# Fitting an antibody Fv to the glycine cleavage system H protein

This site on a bacterial glycine cleavage system H protein posed a problem of mixed chemistry. Several glutamates lay among valines, a leucine and tyrosines, beside a loop bearing a lysine. A binder had to cover the nonpolar surface while accommodating charges that are costly to remove from water.

Target sequence: MAKELLVPDNLLYTREHEWVLLLQNGNARVGITDYAQHELGDIVHVEMPEVEKRLEKGDTAAEIESVKSVASVYAPVTGTVVACNESLDPADVNGNPYDKGWLFEMSCDTTDGLLNPTEYRGIIS

Starting Fv: VH: QVQLQETGGGLVQPGGSMKISCVTSGFTFSKYEMSWVRQSPGKGLEWVAEIFEYLVPGTTYYAPSVKGRFTVSRDDSQNMVYLQMNNLRAEDTGIYYCAQFNKKKKAFDYWGQGTTVTVSS VL: DIVLTQTPLTLPVSPGQRATISCRASQSLLLLITNVLNWYQQKPGQPPKLLVHAASNLASGVPARFSGSGSGTDFTLTIHPVEPEDFATYYCQQSRDLPYTFGGGTKLEIK

Backbone model:
């Protein structure tokens, strides 16, 4: 059952197991890491943030419910929610966490405090 | 005010069967997974069975000591959870509690008063 | 299965003093950022009552004299000051992995 957990080199990360993709327009796309989905088990529901909601870094932005647990997804940066993944299938959070499994996008003034992939690999090792 | 009330305990011979029930009120029952936890002087507190909420219907888990002999079920229209116990053994003797498992806390949040099951010749 | 070992088995204290109860897990109870270790109080003839969840979060209505701490495999419940209504048995319990398991209990007794 165990397999290698992916940590893409083109993303930034949080200690709370979120990933951040900086988009060309300067916004941040956010999801949970392969490590996090593996630890949570099968995802059955995602509670998205409201579009236009202002969040401070560390605020609860979304909630993920798996068969066995509920976990918070924390805002990785300070900003305003600009979009949510309206086509999300919860199973894609497990099977495709870095692509189809993205959760929401928000504005992003700074990436201060985010981890590079090497730093994040150190946390989950 | 969350309320849980177990019924159906009593004396049963080894090898026999018994069904215990728990009626609930004061919360949206279908949204919560429900647990059976038993207590005996010899084994202390022991989680027995779990039945998951409406997003994962029909999903159940059992302690190894009861798997294959016990069946947990629920009736969301009646706010009831049940435990069917077959092929009972002396070590199944104890107080059986119905508990609401809170998935966000990952803890047994509210407990009933318990019903006593005695397996004895 | 994750084994929880509580110490001491019996803890005599006088009202007004500090009580410290330990729970050690056979493997880490960390799930992502949360240590999934709970504490329950049980008085004779009553069901257990949740005191602490996620190692340190007090349940609703629990007095501030109760506190939980610890991480990984080592956890502590502290009661300070001990009040007469606190004499009871205390259990730790893990929900990190199925089967969920309980510690053997610590009986807090009047000294």
């Amino acid at each position: 059952m165990a397999k290698e957990l992916l940590v893409p080199d083109n993303l930034l990360y949080t200690r709370e197991h979120e990933w951040v993709l900086l988009l060309q327009n300067g916004n941040a796309r956010v999801g949970i890491t392969d490590y996090a989905q593996h630890e949570l088990g099968d995802i059955v529901h995602v509670e998205m943030p409201e579009v236009e909601k202002r969040l401070e870094k560390g605020d609860t932005a979304a909630e993920i419910e798996s068969v066995k647990s509920v976990a918070s997804v924390y805002a990785p940066v300070t900003g305003t929610v600009v979009a949510c993944n309206e086509s999300l299938d919860p199973a894609d959070v497990n099977g495709n966490p870095y692509d189809k499994g993205w959760l929401f996008e928000m504005s992003c003034d700074t990436t201060d405090g985010l981890l590079n992939p090497t730093e994040y690999r150190g946390i989950i090792s | 005010q969350v309320q849980l009330q177990e019924t159906g305990g009593g004396l049963v011979q080894p090898g026999g069967s018994m069904k215990i029930s728990c009626v609930t009120s004061g919360f949206t029952f279908s949204k919560y997974e429900m647990s059976w936890v038993r207590q005996s002087p010899g084994k202390g507190l022991e989680w027995v069975a779990e039945i998951f909420e409406y997003l994962v219907p029909g999903t159940t888990y059992y302690a190894p000591s009861v798997k294959g002999r016990f069946t947990v079920s629920r009736d969301d229209s009646q706010n009831m959870v049940y435990l069917q116990m077959n092929n009972l053994r002396a070590e199944d003797t104890g107080i059986y509690y119905c508990a609401q498992f809170n998935k966000k806390k990952k803890a047994f949040d509210y407990w009933g008063q318990g019903t006593t099951v005695t397996v004895s010749s | 299965d994750i084994v929880l070992t509580q110490t001491p088995l019996t803890l005599p204290v006088s009202p007004g003093q500090r009580a410290t109860i330990s729970c050690r897990a056979s493997q880490s109870l960390l799930l992502l950022i949360t240590n999934v270790l709970n504490w329950y109080q049980q008085k004779p003839g009553q069901p257990p009552k949740l005191l602490v969840h996620a190692a340190s979060n007090l349940a609703s209505g629990v007095p501030a004299r109760f506190s939980g701490s610890g991480s990984g495999t080592d956890f502590t419940l502290t009661i300070h000051p001990v009040e007469p209504e606190d004499f009871a048995t205390y259990y730790c319990q893990q929900s990190r992995d199925l089967p969920y398991t309980f510690g053997g209990g610590t009986k807090l007794e009047i000294k």

All structures and binding effects here were computed, so they are plausible estimates and not measurements. Residues are numbered sequentially along each chain, without an antibody numbering scheme. Each variant was built from and compared with the parent, the best design up to that point.

## Heavy-chain CDR-H3 and the target's Glu65

With leucine in place of heavy-chain Lys103, predicted binding fell. The lysine had formed a salt bridge with the target's Glu65, donated a hydrogen bond to the Ser66 backbone, and lain against Glu65, Lys68, Ser69 and Val70. Leucine kept only the packing against Lys68 and Ser69, which suggested that the lost polar bonds mattered.

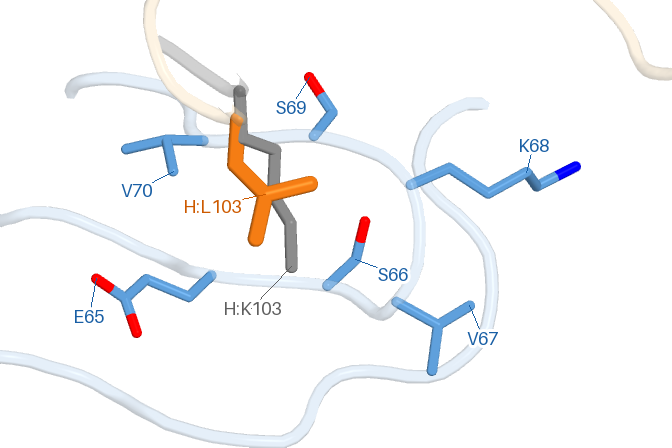
Leucine in place of heavy-chain Lys103, with the old side chain gray, the new one orange and target residues Glu65 through Val70 blue. Only one of the repeated predictions is pictured each time, with dashes for its possible hydrogen bonds; the text follows the consensus of the predictions, so the two can differ.

For modelled binding, valine in place of heavy-chain Pro57 together with arginine in place of heavy-chain Lys103 was harmful. Neither residue at position 57 touched the target consistently. Arginine kept the bonds to the target's Glu65 and Ser66, but exchanged packing against Lys68 and Ser69 for a hydrogen bond to the Ser69 backbone. Either a poorer fit or the loss of proline's rigidity could have been responsible.

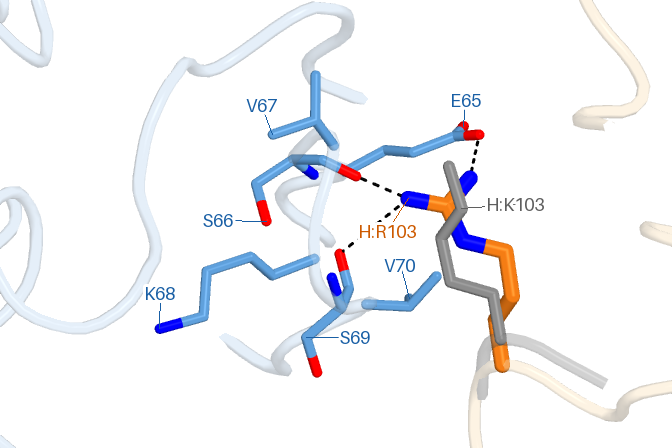
Arginine in place of heavy-chain Lys103, beside target residues Glu65 through Val70.

## The light chain at the target helix, and the heavy-chain loops

The predicted outcome of isoleucine in place of light-chain Leu32 was a large loss of binding. Leucine had nestled among the target's His17, Tyr35, Ala36, Glu39 and Leu40, whereas the variant could not be placed reliably. Since the two side chains are isomers, this patch probably selected for shape as well as hydrophobicity.

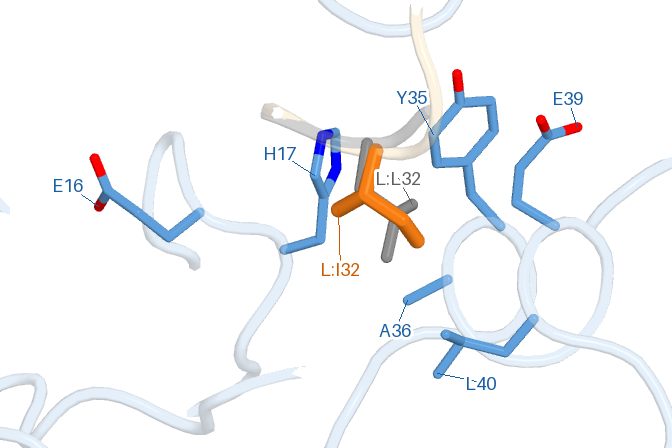
Isoleucine in place of light-chain Leu32, near the target's His17, Tyr35, Ala36, Glu39 and Leu40.

Alanine in place of light-chain Arg96 amounted to a steep downgrade in expected binding. Arginine had paired with the target's Glu39, although it also sat near the like charge of Lys68. Alanine only grazed Lys68, and some heavy-chain contacts rearranged. The salt bridge was apparently worth more than relief from that repulsion.

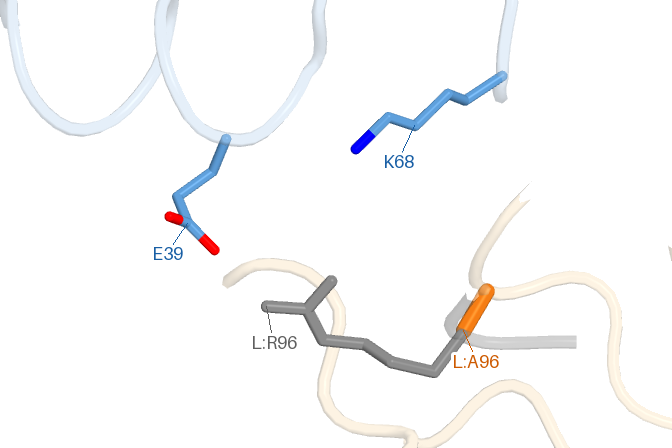
Alanine in place of light-chain Arg96, with the target's Glu39 and Lys68.

Next to the parent, the variant with glycine in place of heavy-chain Glu33 and glutamine in place of light-chain Leu32 was predicted to bind far worse. No dependable binding geometry emerged. Glu33 had only brushed the target's Val67, so a polar amide in leucine's largely nonpolar seat was a plausible cause, but the two effects were not separated.

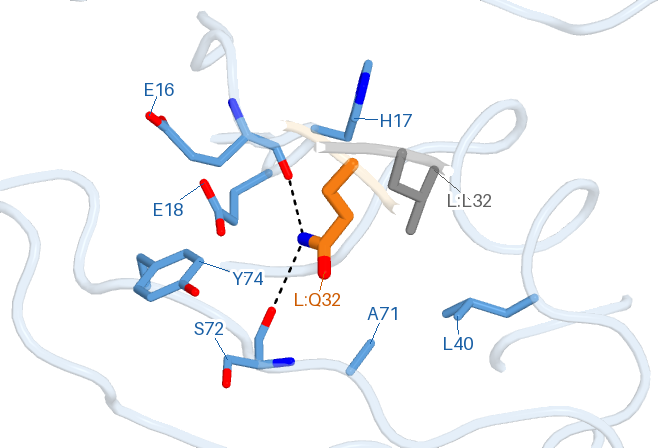
Glutamine in place of light-chain Leu32, with target residues including Glu16, His17, Leu40 and Tyr74.

Carrying arginine in place of light-chain Leu31, the modelled complex appeared much less stable than the parent. Leucine had rested against the target's Glu39. Arginine gained a salt bridge and a backbone hydrogen bond there, but approached the target's Lys68, whose backbone lost its hydrogen bond from heavy-chain Lys106. Repulsion and disturbance of that loop may have outweighed the new bonds.

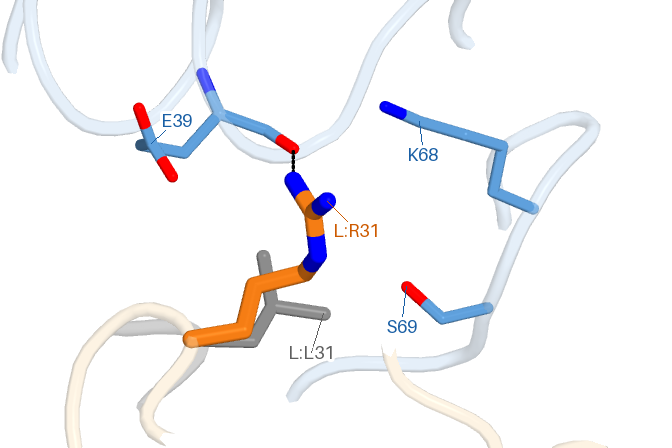
Arginine in place of light-chain Leu31, beside the target's Glu39, Lys68 and Ser69.

With glycine in place of heavy-chain Leu55 and phenylalanine in place of light-chain Ile33, computed binding fell sharply. Leucine had covered the target's Val44, and isoleucine had met its Glu16 and Tyr74. The variant had no trustworthy pose, leaving it open whether lost packing, added bulk or both did the damage.

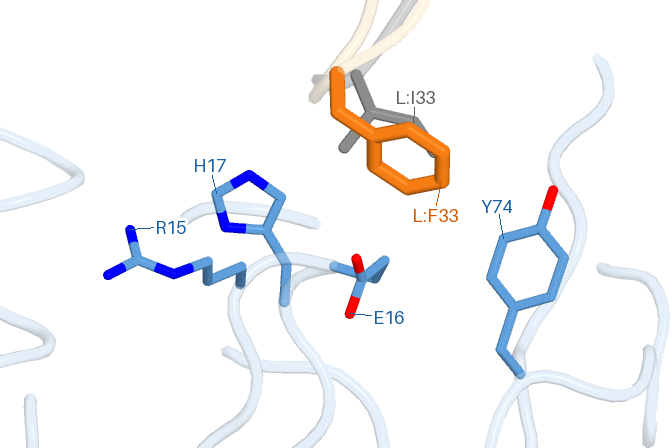
Phenylalanine in place of light-chain Ile33, near the target's Arg15, Glu16, His17 and Tyr74.

For predicted binding, asparagine in place of both heavy-chain Val56 and light-chain Arg96 was very harmful. Valine's packing against the target's Val44 dwindled to glancing contact with Val44 and Val67, and the salt bridge to Glu39 vanished. The earlier alanine variant suggested that losing the arginine could have sufficed.

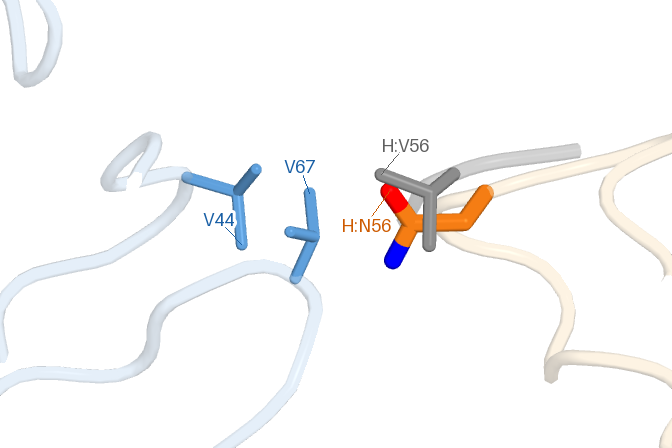
Asparagine in place of heavy-chain Val56, with the target's Val44 and Val67.

The computed outcome of asparagine in place of heavy-chain Lys103 was a severe loss of binding. The Fv's position on the target became uncertain. Short and neutral, asparagine presumably could not reproduce lysine's reach to the target's Glu65 and Ser66. The starting design remained the parent.

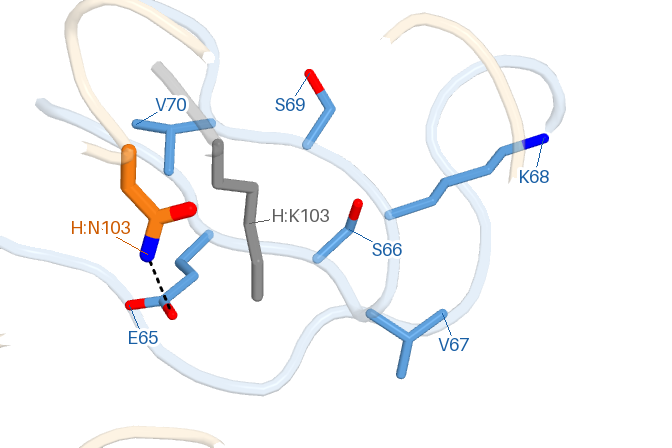
Asparagine in place of heavy-chain Lys103, alongside target residues Glu65 through Val70.

Phenylalanine in place of light-chain Leu31 was an upgrade to predicted binding. Where leucine had met only the target's Glu39, the ring also reached Leu40 and Ser69. It seemed to bridge the helix and the neighbouring segment without adding charge. This variant became the parent.

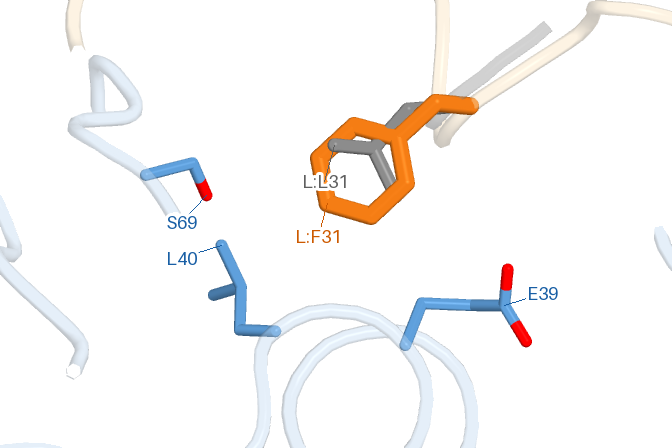
Phenylalanine in place of light-chain Leu31, with the target's Glu39, Leu40 and Ser69.

Next to that parent, the variant with tryptophan in place of heavy-chain Lys103 and isoleucine in place of light-chain Phe31 was expected to bind much worse. It yielded no reliable pose. Both the charge that paired with the target's Glu65 and the ring that reached Leu40 were gone, so neither substitution could be blamed alone.

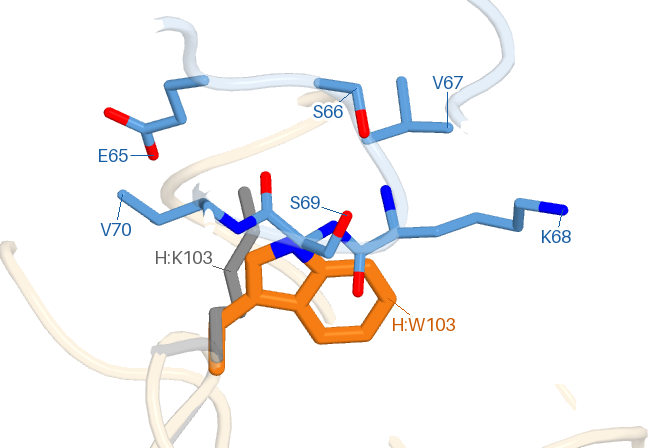
Tryptophan in place of heavy-chain Lys103, laid onto the parent's pose beside target residues Glu65 through Val70.

## Heavy-chain CDR-H2 and the contacts around the target's Glu39

Carrying asparagine in place of heavy-chain Glu53, the modelled complex appeared more stable than the parent. The glutamate had sat close to the target's Glu65, and asparagine formed a hydrogen bond to it instead. Heavy-chain Leu55 also gained packing there. Replacing a repulsion with a bond probably explained the gain, even though heavy-chain Glu33 now lay near the same carboxylate. Asn53 was carried forward.

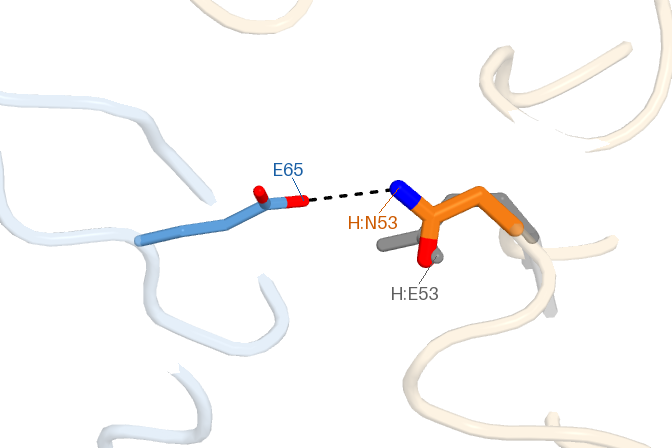
Asparagine in place of heavy-chain Glu53, beside the target's Glu65.

With isoleucine in place of light-chain Phe31, this time alone, predicted binding dropped steeply. The ring's contacts with the target's Glu39, Leu40 and Ser69 shrank to a faint touch on Glu39, and heavy-chain Leu55 lost its packing against Glu65. A smaller, branched hydrophobe apparently could not span the same surface.

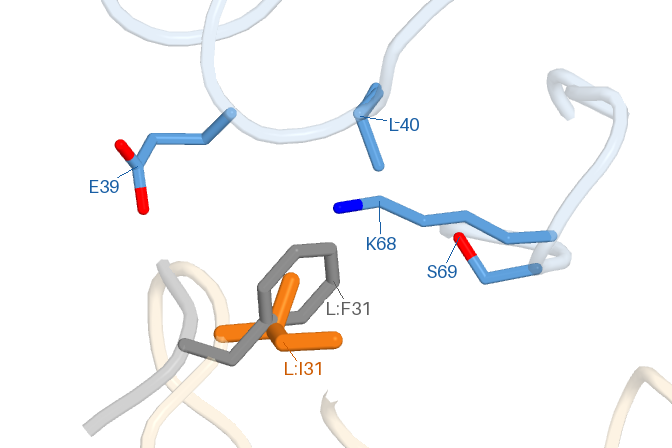
Isoleucine in place of light-chain Phe31, with the target's Glu39, Leu40, Lys68 and Ser69.

For computed binding, phenylalanine in place of heavy-chain Val56 was essentially inconsequential. In this parent, valine only skimmed the target's Val44 and Val67, while the ring lay against both and against Ser66. However, heavy-chain Lys103 lost packing against the target's Glu65 and Lys68 and a hydrogen bond to the Val67 backbone. Gains and losses may have cancelled, and the parent was retained.

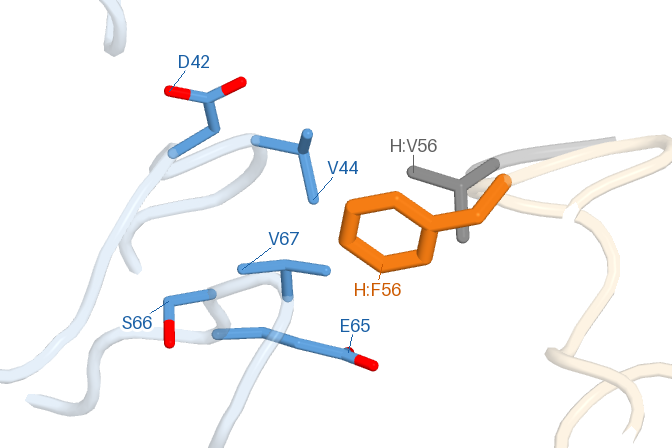
Phenylalanine in place of heavy-chain Val56, near the target's Val44, Ser66 and Val67.

The expected outcome of leucine in place of light-chain Arg96 was a loss of binding. The salt bridge to the target's Glu39 disappeared, and leucine found no lasting contact of its own. As with alanine and asparagine, the missing charge was a likely cause.

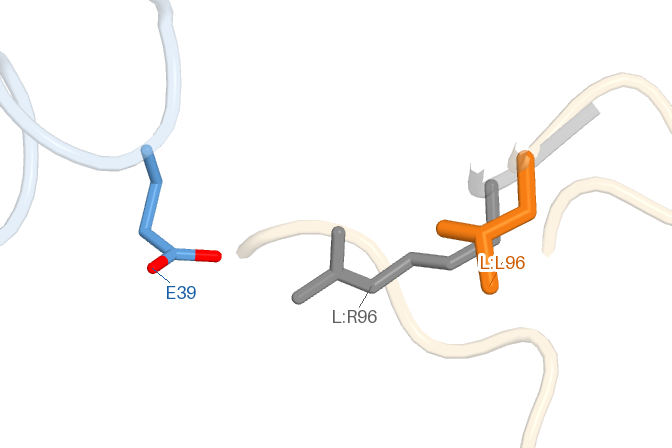
Leucine in place of light-chain Arg96, with the target's Glu39.

Leucine in place of heavy-chain Phe52, combined with phenylalanine in place of heavy-chain Val56, was an upgrade to modelled binding. Phe52 had leaned on the target's Val67, which leucine scarcely reached, while Phe56 again covered Val44, Ser66 and Val67. Because Phe56 alone had been neutral, Leu52 made the difference in this pairing, although it was never tried by itself. It may have left room for the new ring, but the contacts did not establish why it helped. Both substitutions were kept.

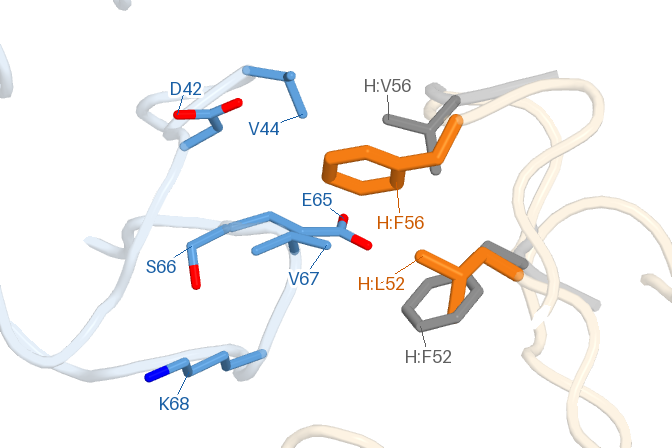
Phenylalanine in place of heavy-chain Val56 and leucine in place of heavy-chain Phe52, near the target's Val44, Ser66 and Val67.

## The interface as a whole

The best design combined light-chain Phe31 with heavy-chain Leu52, Asn53 and Phe56. It was predicted to bind far better than the starting Fv, through a confidently modelled interface.

Final Fv: VH: QVQLQETGGGLVQPGGSMKISCVTSGFTFSKYEMSWVRQSPGKGLEWVAEILNYLFPGTTYYAPSVKGRFTVSRDDSQNMVYLQMNNLRAEDTGIYYCAQFNKKKKAFDYWGQGTTVTVSS VL: DIVLTQTPLTLPVSPGQRATISCRASQSLLFLITNVLNWYQQKPGQPPKLLVHAASNLASGVPARFSGSGSGTDFTLTIHPVEPEDFATYYCQQSRDLPYTFGGGTKLEIK

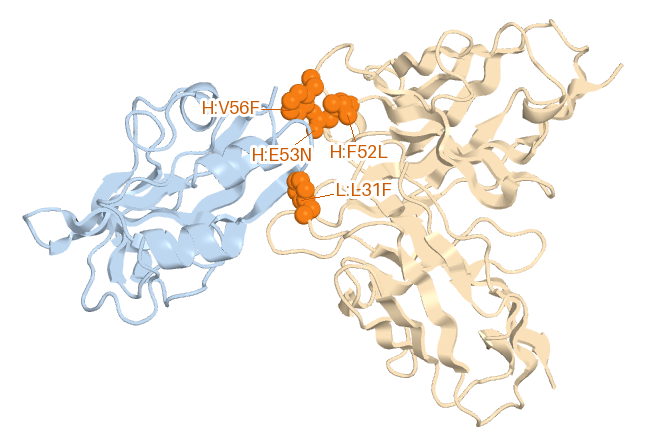
The final complex, with the target pale blue, the binder pale orange and the side chains that differ from the start as orange spheres.

The predictions favored positive charges at particular positions: heavy-chain Lys103 facing the target's Glu65, and light-chain Arg96 facing its Glu39. Heavy-chain Lys104 paired with the target's Glu63 and heavy-chain Lys106 bonded to its Lys68 backbone, though neither was varied. At heavy-chain position 53, a neutral hydrogen-bond donor was preferred to an acid.

For packing, they favored an aromatic ring at light-chain position 31 and leucine at 32, both against the target helix. A ring at heavy-chain position 56, over the target's Val44 and Val67, was favored together with leucine at 52. Heavy-chain Leu55 and light-chain Ile33 supplied further nonpolar contact, but were only tested jointly.

The predictions argued against giving up the salt bridges at heavy-chain 103 and light-chain 96, adding positive charge at light-chain 31 near the target's Lys68, and treating hydrophobic side chains as interchangeable.